# Mutating a helical minibinder against an archaeal oxidoreductase

The target is a TIGR03668 family PPOX class F420-dependent oxidoreductase from a Nitrososphaerota archaeon.

Target sequence: MFRGDNPVLLLNEEAESYLRTKERGFLATMGKEGPTVIPVCFAYESGKIYSAIDRKPKSGRELARVKNIKKNPRVAFILDTYSDDWRRLSYLLVHGKASLVREPSEEGRAKELLLSKYPQYRWLGLDGSRTIRVTIESLKFWKFQPEASPG

The starting design is an 87-residue minibinder with three helices: QRRRREEMEELYDQLREAISRIRKLLDSDDENEEQNEFKMFMLMHKLQRLMRQLRRLLRAEGGGGGEEAIEEIFRRLDDDDDHHHHQ

The predicted pose of the binder on its target:
Amino acid sequence: MFRGDNPVLLLNEEAESYLRTKERGFLATMGKEGPTVIPVCFAYESGKIYSAIDRKPKSGRELARVKNIKKNPRVAFILDTYSDDWRRLSYLLVHGKASLVREPSEEGRAKELLLSKYPQYRWLGLDGSRTIRVTIESLKFWKFQPEASPG
Amino acid sequence: QRRRREEMEELYDQLREAISRIRKLLDSDDENEEQNEFKMFMLMHKLQRLMRQLRRLLRAEGGGGGEEAIEEIFRRLDDDDDHHHHQ
Repeated sequence: MFRGDNPVLLLNEEAESYLRTKERGFLATMGKEGPTVIPVCFAYESGKIYSAIDRKPKSGRELARVKNIKKNPRVAFILDTYSDDWRRLSYLLVHGKASLVREPSEEGRAKELLLSKYPQYRWLGLDGSRTIRVTIESLKFWKFQPEASPG
Repeated sequence: QRRRREEMEELYDQLREAISRIRKLLDSDDENEEQNEFKMFMLMHKLQRLMRQLRRLLRAEGGGGGEEAIEEIFRRLDDDDDHHHHQ
């Protein structure tokens, strides 16, 4: 048994905590032949979600998600908690606009956030990487609620 | 104890292996970009789980907070003695 829709139209502390702590998310972009959805590592601050792009394009080809957001910046982003114990299910669905970060100071801050959240980037390195920024426009947060609210 | 030490050593070995695979992917000129991105994503999350397990074991041995455990992990991996530096 699950279902519940407790949309949060504005960011609140619970939604922000979810964005700060969840380890992976799924970014949906609109491609020429339909939507593309991929898993990403990401960091959050102040209404923005940041994800690092591979350090260099291989063979000179651009990643699909970068091509997609350049043509259509509208994206969706979802975080979820799945468990075989369905009482522990939750999700956060984000709609917003994505673009590549241009400002060096914002790029540096985004990389700091990613390093803090994923210390393994220390070995991977973020030199030469680019950053996608999703600016959040709306979100829905849902969490399983017990049969009755605690008194 | 000896069992806890063996568990940590196994985790460090798995961590080194995952890092080696990531470095190979970064150096690859492979045309399968989406497949490589997924492999990278999976390895990143494997590293995160391994680091979390090591942090838990290090705290249980009376270590400090999370940052001290992370620095110990980095120190151990940066020390080439565990990577057979002179082989």

The site on the target includes a largely helical stretch from Lys117 to Leu124, strand residues Pro39 and Val40, and loop residues such as Glu23, Arg24 and Cys41. A polar flank carries Asp54, Arg61 and Arg65.

All structures and changes in binding described here come from computation, not experiment. Mutations are always in the binder. Each variant is compared with the parent sequence, the best design so far, and its mutations are kept only if it scores above that parent.

## Ile19Leu

Ile19Leu is predicted to be tolerated, with no gain. In the binder's first helix, isoleucine rests against the target's Trp123, and leucine also reaches Leu124. Either hydrocarbon suits these nonpolar neighbours. The added contact may be offset elsewhere, since binder Glu31 loses its backbone hydrogen bond to target Arg61.

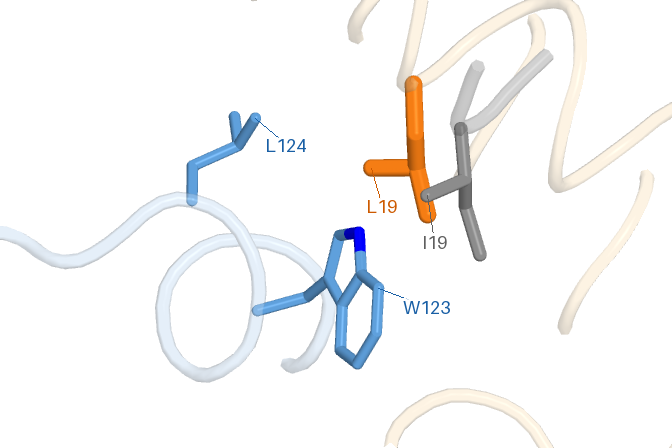
Ile19Leu beside target Trp123 and Leu124, with the old side chain in gray, the new one in orange and target residues in blue. Each close-up shows one of several predicted models, with close polar atoms joined by dashes; only those that persist from model to model count as bonds in the text.

## His45Met

With His45Met, predicted affinity increases sharply, and this variant becomes the parent sequence. Histidine in the second helix touches the target's Glu23, Arg24 and Cys41, while methionine touches only Glu23 and Arg24. A flexible, uncharged chain may fit along their aliphatic stems better than a rigid polar ring. Elsewhere, binder Glu33 gains a salt bridge to target Arg61, and binder Ile73 meets Trp123.

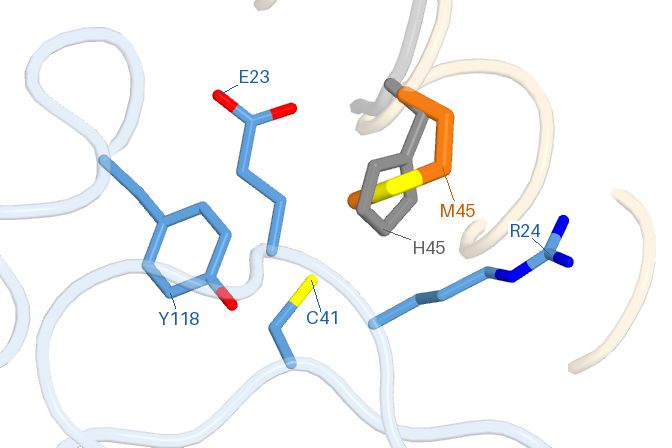
His45Met with target Glu23, Arg24, Cys41 and Tyr118.

## Met45Leu + Gln48Lys

The Met45Leu + Gln48Lys variant scores below the parent. Leucine keeps the contact with target Arg24 but not with Glu23. Lysine forms a salt bridge to Glu23 and still hydrogen-bonds to the target's Lys117 backbone, but gives up glutamine's packing against Tyr118 and Gln120. The new charge pair seems not to repay the lost packing, though either mutation could be responsible.

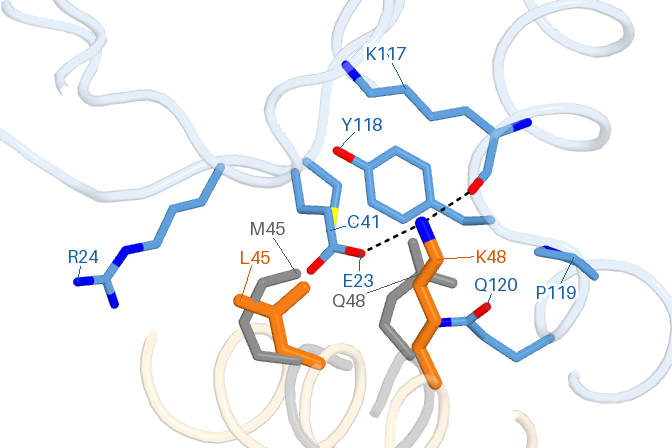
Met45Leu + Gln48Lys among target Glu23, Arg24, Lys117, Tyr118 and Gln120.

## Phe74Val + Asp82Glu

Phe74Val + Asp82Glu leaves predicted affinity about the same. Phenylalanine in the third helix spans the target's Pro119, Arg122 and Trp123, whereas the smaller valine reaches only Trp123. Loop position 82 makes no lasting contact with either acid. A new hydrogen bond from binder Arg23 to the Trp123 backbone may compensate for the missing ring.

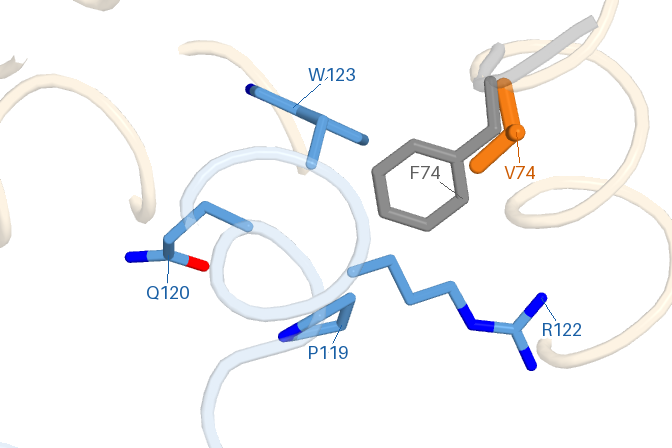
Phe74Val beside target Pro119, Gln120, Arg122 and Trp123.

## Ile19Val

Ile19Val is expected neither to help nor to hurt. Valine is a carbon shorter than isoleucine and only grazes the target's Trp123. Together with the leucine variant, this suggests that the exact aliphatic shape at position 19 matters little.

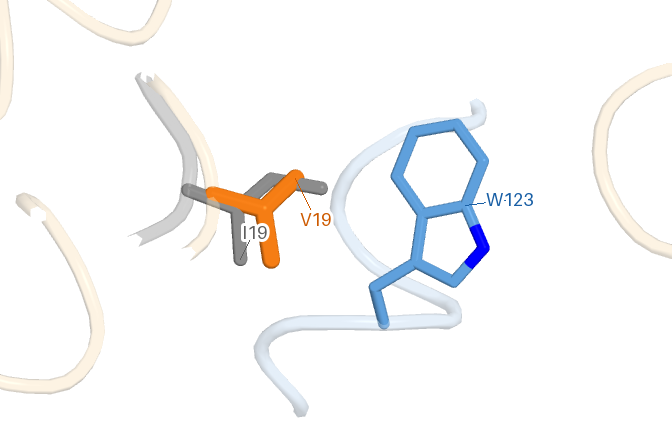
Ile19Val next to target Trp123.

## Leu47His

Leu47His is predicted to be damaging. Leucine in the second helix lies against the target's Gln120. Histidine keeps that contact and adds Trp123, while binder Ile73 loses its own contact with that tryptophan. The polar ring may crowd a spot better suited to an aliphatic group, so reaching more of the target need not mean fitting it better.

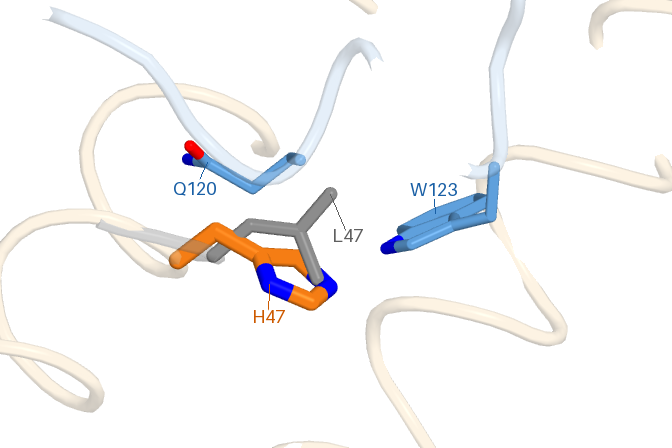
Leu47His with target Gln120 and Trp123.

## Glu67Phe + Glu71Asp

The Glu67Phe + Glu71Asp variant scores level with the parent. Both third-helix glutamates form salt bridges with the target's Arg122. Aspartate preserves the bridge from position 71, while phenylalanine at 67 finds no stable partner. The acid at 67 therefore looks dispensable, at least while another remains nearby.

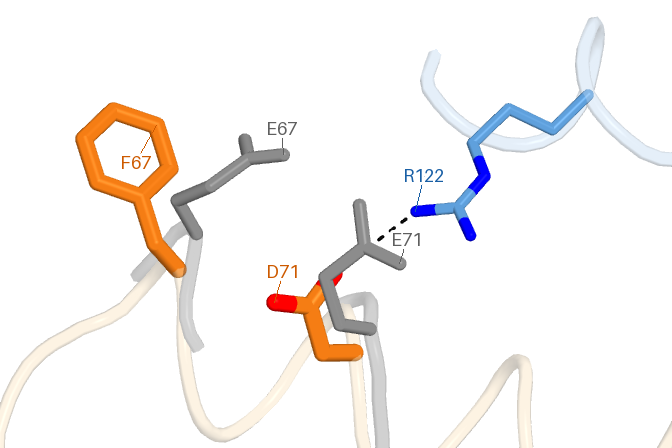
Glu67Phe + Glu71Asp near target Arg122.

## Glu37Lys

Although it reverses a charge, Glu37Lys is predicted to be tolerated, without benefit. Glutamate in the second helix pairs with the target's Arg65, and lysine pairs with Asp54 instead. Both lean on Leu63. Because the target offers both charges here, the binder can apparently trade one salt bridge for another.

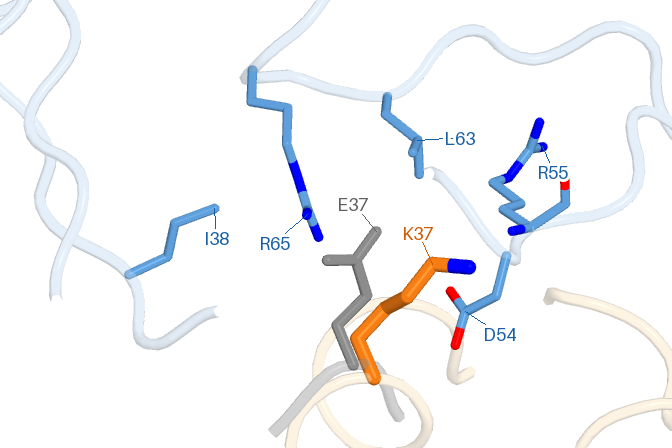
Glu37Lys among target Asp54, Leu63 and Arg65.

## Met45Lys + Glu67Tyr

With Met45Lys + Glu67Tyr, the modelled interface deteriorates severely. In the parent, Met45 lies against the target's Glu23 and Arg24, and Glu67 pairs with Arg122. The variant cannot be placed reliably on the target, so its contacts are unknown. Since an aromatic residue at 67 was tolerated earlier, suspicion falls on a positive charge beside Arg24, but the pair does not isolate that cause.

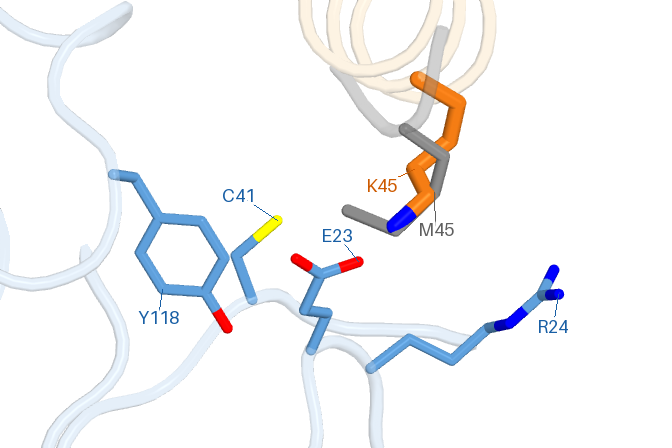
Met45Lys with target Glu23, Arg24, Cys41 and Tyr118.

## Leu47Val + Leu77Met

Leu47Val + Leu77Met is predicted to be advantageous, and both mutations enter the parent sequence. Valine still touches the target's Gln120, and methionine in the third helix still touches Trp123. Unchanged partners do not explain the gain. A smaller group at 47 or a more flexible one at 77 may let the helices settle better, but neither is tested alone.

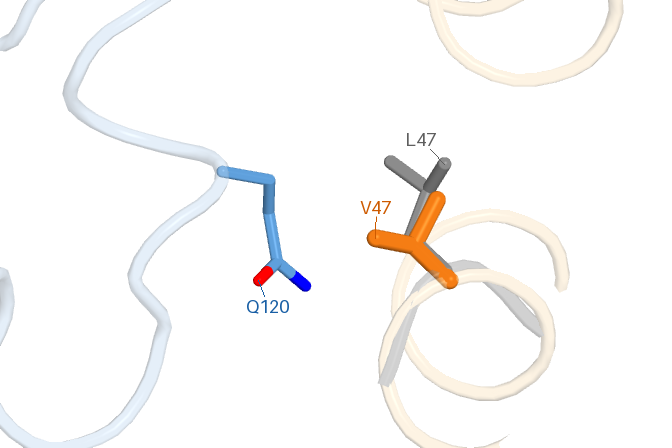
Leu47Val against target Gln120.

## Glu37Asp + Arg52Lys

Predicted affinity holds steady with Glu37Asp + Arg52Lys. Both second-helix mutations conserve charge: aspartate keeps the salt bridge to target Arg65 and the contact with Leu63, and lysine keeps the bridge to Glu23. Binder Glu34 now touches Leu63 and hydrogen-bonds to the target's Ala64 backbone, with no evident net benefit.

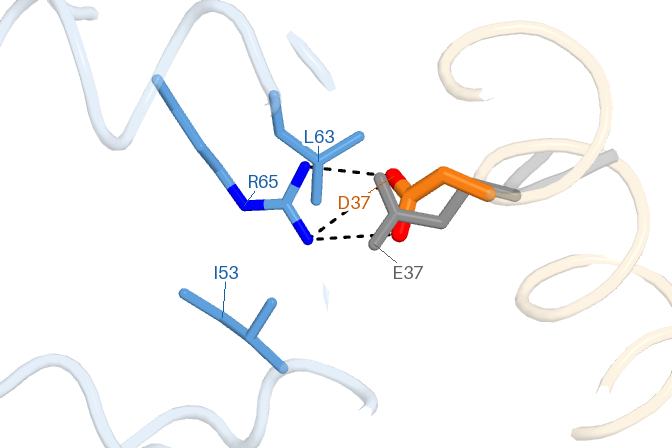
Glu37Asp with target Ile53, Leu63 and Arg65.

## Phe74Leu + Asp78Asn

The modelled interface is no better or worse with Phe74Leu + Asp78Asn. Leucine retains the target's Arg122 and Trp123 but lets go of Pro119, which binder Ile70 picks up. Position 78 only brushes Trp123, whether charged or neutral. As with valine, an aromatic ring at 74 appears optional.

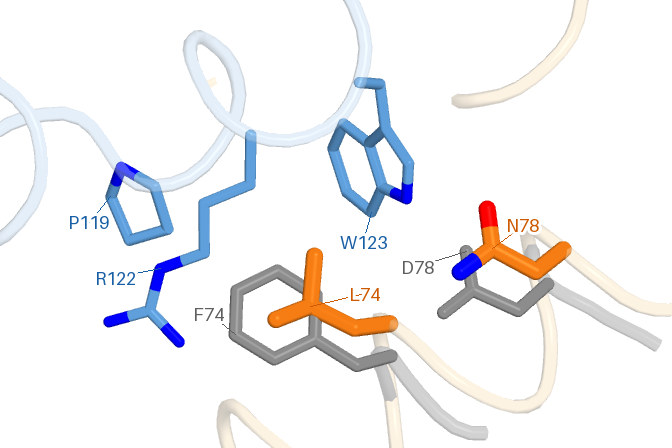
Phe74Leu + Asp78Asn near target Pro119, Arg122 and Trp123.

## Glu37Asp + Met51Leu

The Glu37Asp + Met51Leu variant scores above the parent and replaces it. Aspartate keeps target Leu63 and Arg65, although it sits near the like-charged Asp54, and binder Glu34 again engages Leu63 and Ala64. In the second helix, Met51 touches the target's Pro119 and Trp123. Leucine touches only Pro119, where binder Ile70 joins it.

Glu37Asp brought no gain alongside Arg52Lys, which hints that leucine's compact fit against the proline ring matters. Without a single mutant, that remains an inference.

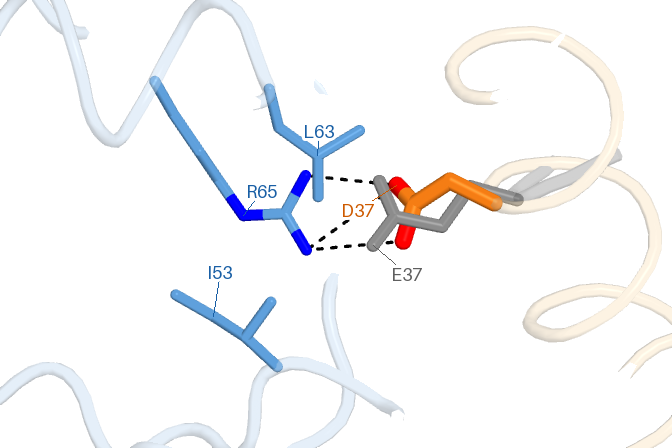
Glu37Asp beside target Ile53, Leu63 and Arg65.

## Met40Gln + Glu71Asp

Met40Gln + Glu71Asp is expected to make little difference. Methionine in the second helix hardly reaches the target's Asp54, whereas glutamine hydrogen-bonds to it. Aspartate at 71 maintains the bridge to Arg122. The new hydrogen bond may do little more than replace bonds both groups would make with water.

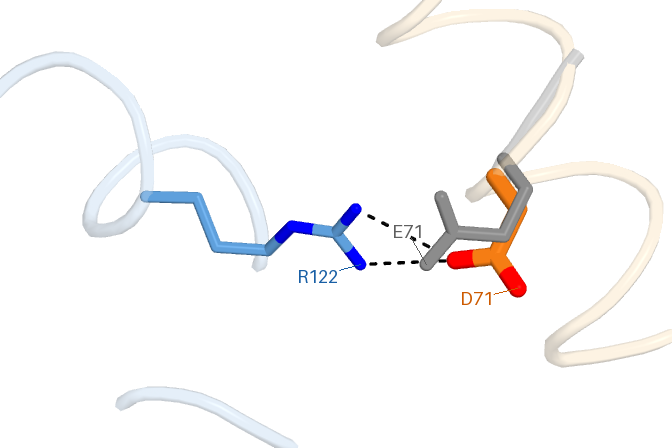
Glu71Asp with target Arg122.

## Leu15Met + Met45Trp

Predicted affinity decreases with Leu15Met + Met45Trp. Position 15 in the first helix touches the target's Trp123 before and after. Tryptophan at 45 keeps Arg24, adds target Phe26 and Pro39, and trades packing on Glu23 for a hydrogen bond to its backbone. Meanwhile, binder Met44 loses Tyr118 and binder Asp37 loses Leu63. The bulky ring may displace the second helix, though Leu15Met could also contribute.

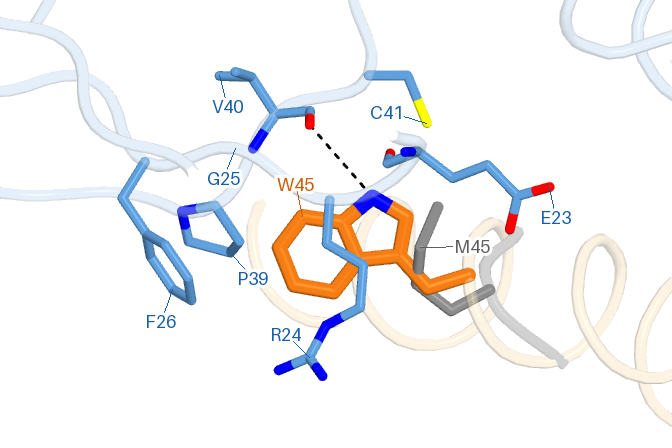
Met45Trp among target Glu23, Arg24, Phe26 and Pro39.

## Asp37Glu + Ile70Met

The Asp37Glu + Ile70Met variant scores about the same as the parent. Glutamate keeps target Leu63 and Arg65 and avoids the close approach to Asp54, but binder Glu34 loses Leu63 and Ala64. Methionine in the third helix takes over isoleucine's contact with Pro119, and target Arg122 switches from binder Glu71 to Asp78. These exchanges seem to balance out.

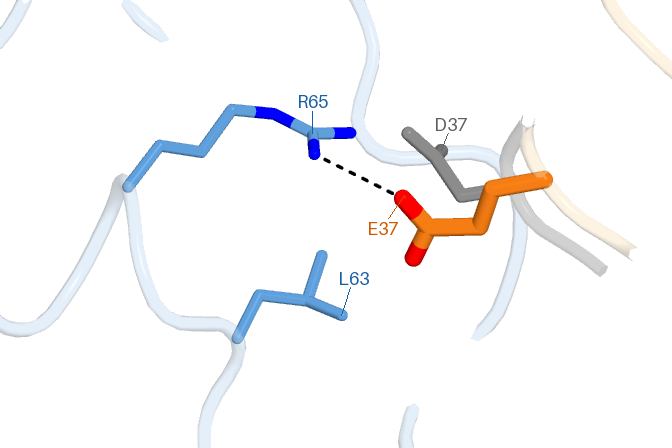
Asp37Glu with target Leu63 and Arg65.

## Glu71Asp

On its own, Glu71Asp is predicted to be tolerated but brings no advantage. The shorter acid still forms a salt bridge with the target's Arg122, whose long, flexible side chain can probably accommodate either length. Binder Met45 loses contact with target Arg24, at no apparent cost.

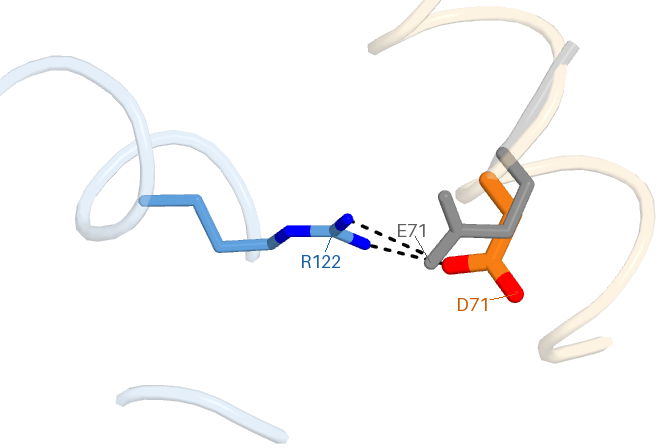
Glu71Asp facing target Arg122.

## The final design

The best design overall is the one reached with Glu37Asp + Met51Leu. Relative to the start, it carries Glu37Asp + His45Met + Leu47Val + Met51Leu + Leu77Met. It scores far above the starting design, and its interface is predicted with confidence.

Final sequence: QRRRREEMEELYDQLREAISRIRKLLDSDDENEEQNDFKMFMLMMKVQRLLRQLRRLLRAEGGGGGEEAIEEIFRRMDDDDDHHHHQ

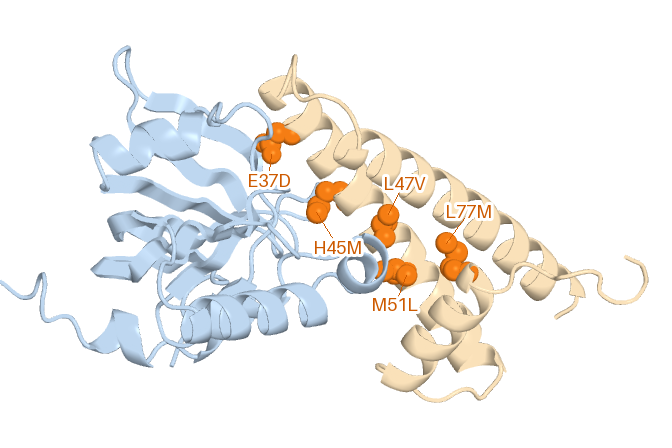
The final complex, with the target in pale blue, the binder in pale orange and side chains that differ from the start as orange spheres.

## What this target wants from a binder

The predictions favor a second helix that lays mostly uncharged side chains across the centre of the site. Binder Phe38 covers target Pro39, Phe41 spans Arg24 and Pro39 through Cys41, and Met44 meets Cys41, Tyr118, Gln120 and Tyr121. These three are never mutated, so their importance is inferred from contacts alone.

Position 45 gives the clearest signal, favoring flexible, neutral methionine against target Glu23 and Arg24. The best design also has small aliphatic Val47 against Gln120, Leu51 against Pro119, and Gln48 hydrogen-bonding to Glu23, Gln120 and the Lys117 backbone.

Around the target's Pro119, Trp123 and Leu124, the models favor hydrophobic cover from binder positions 15, 19, 22, 26, 70, 74 and 77, with latitude in shape at 19, 70 and 74. Charged positions at the rim are forgiving: either acid at 71 serves target Arg122, either base at 52 serves Glu23, and 37 accepts either charge. Adjusting these pairs shows little predicted benefit in itself.

The predictions argue against histidine at 45 or 47. They also caution against lysine, leucine or tryptophan at 45 and lysine at 48, although each of those appears only alongside another mutation. Overall, they favor well-fitting side chains of modest size at the centre over added bulk or charge.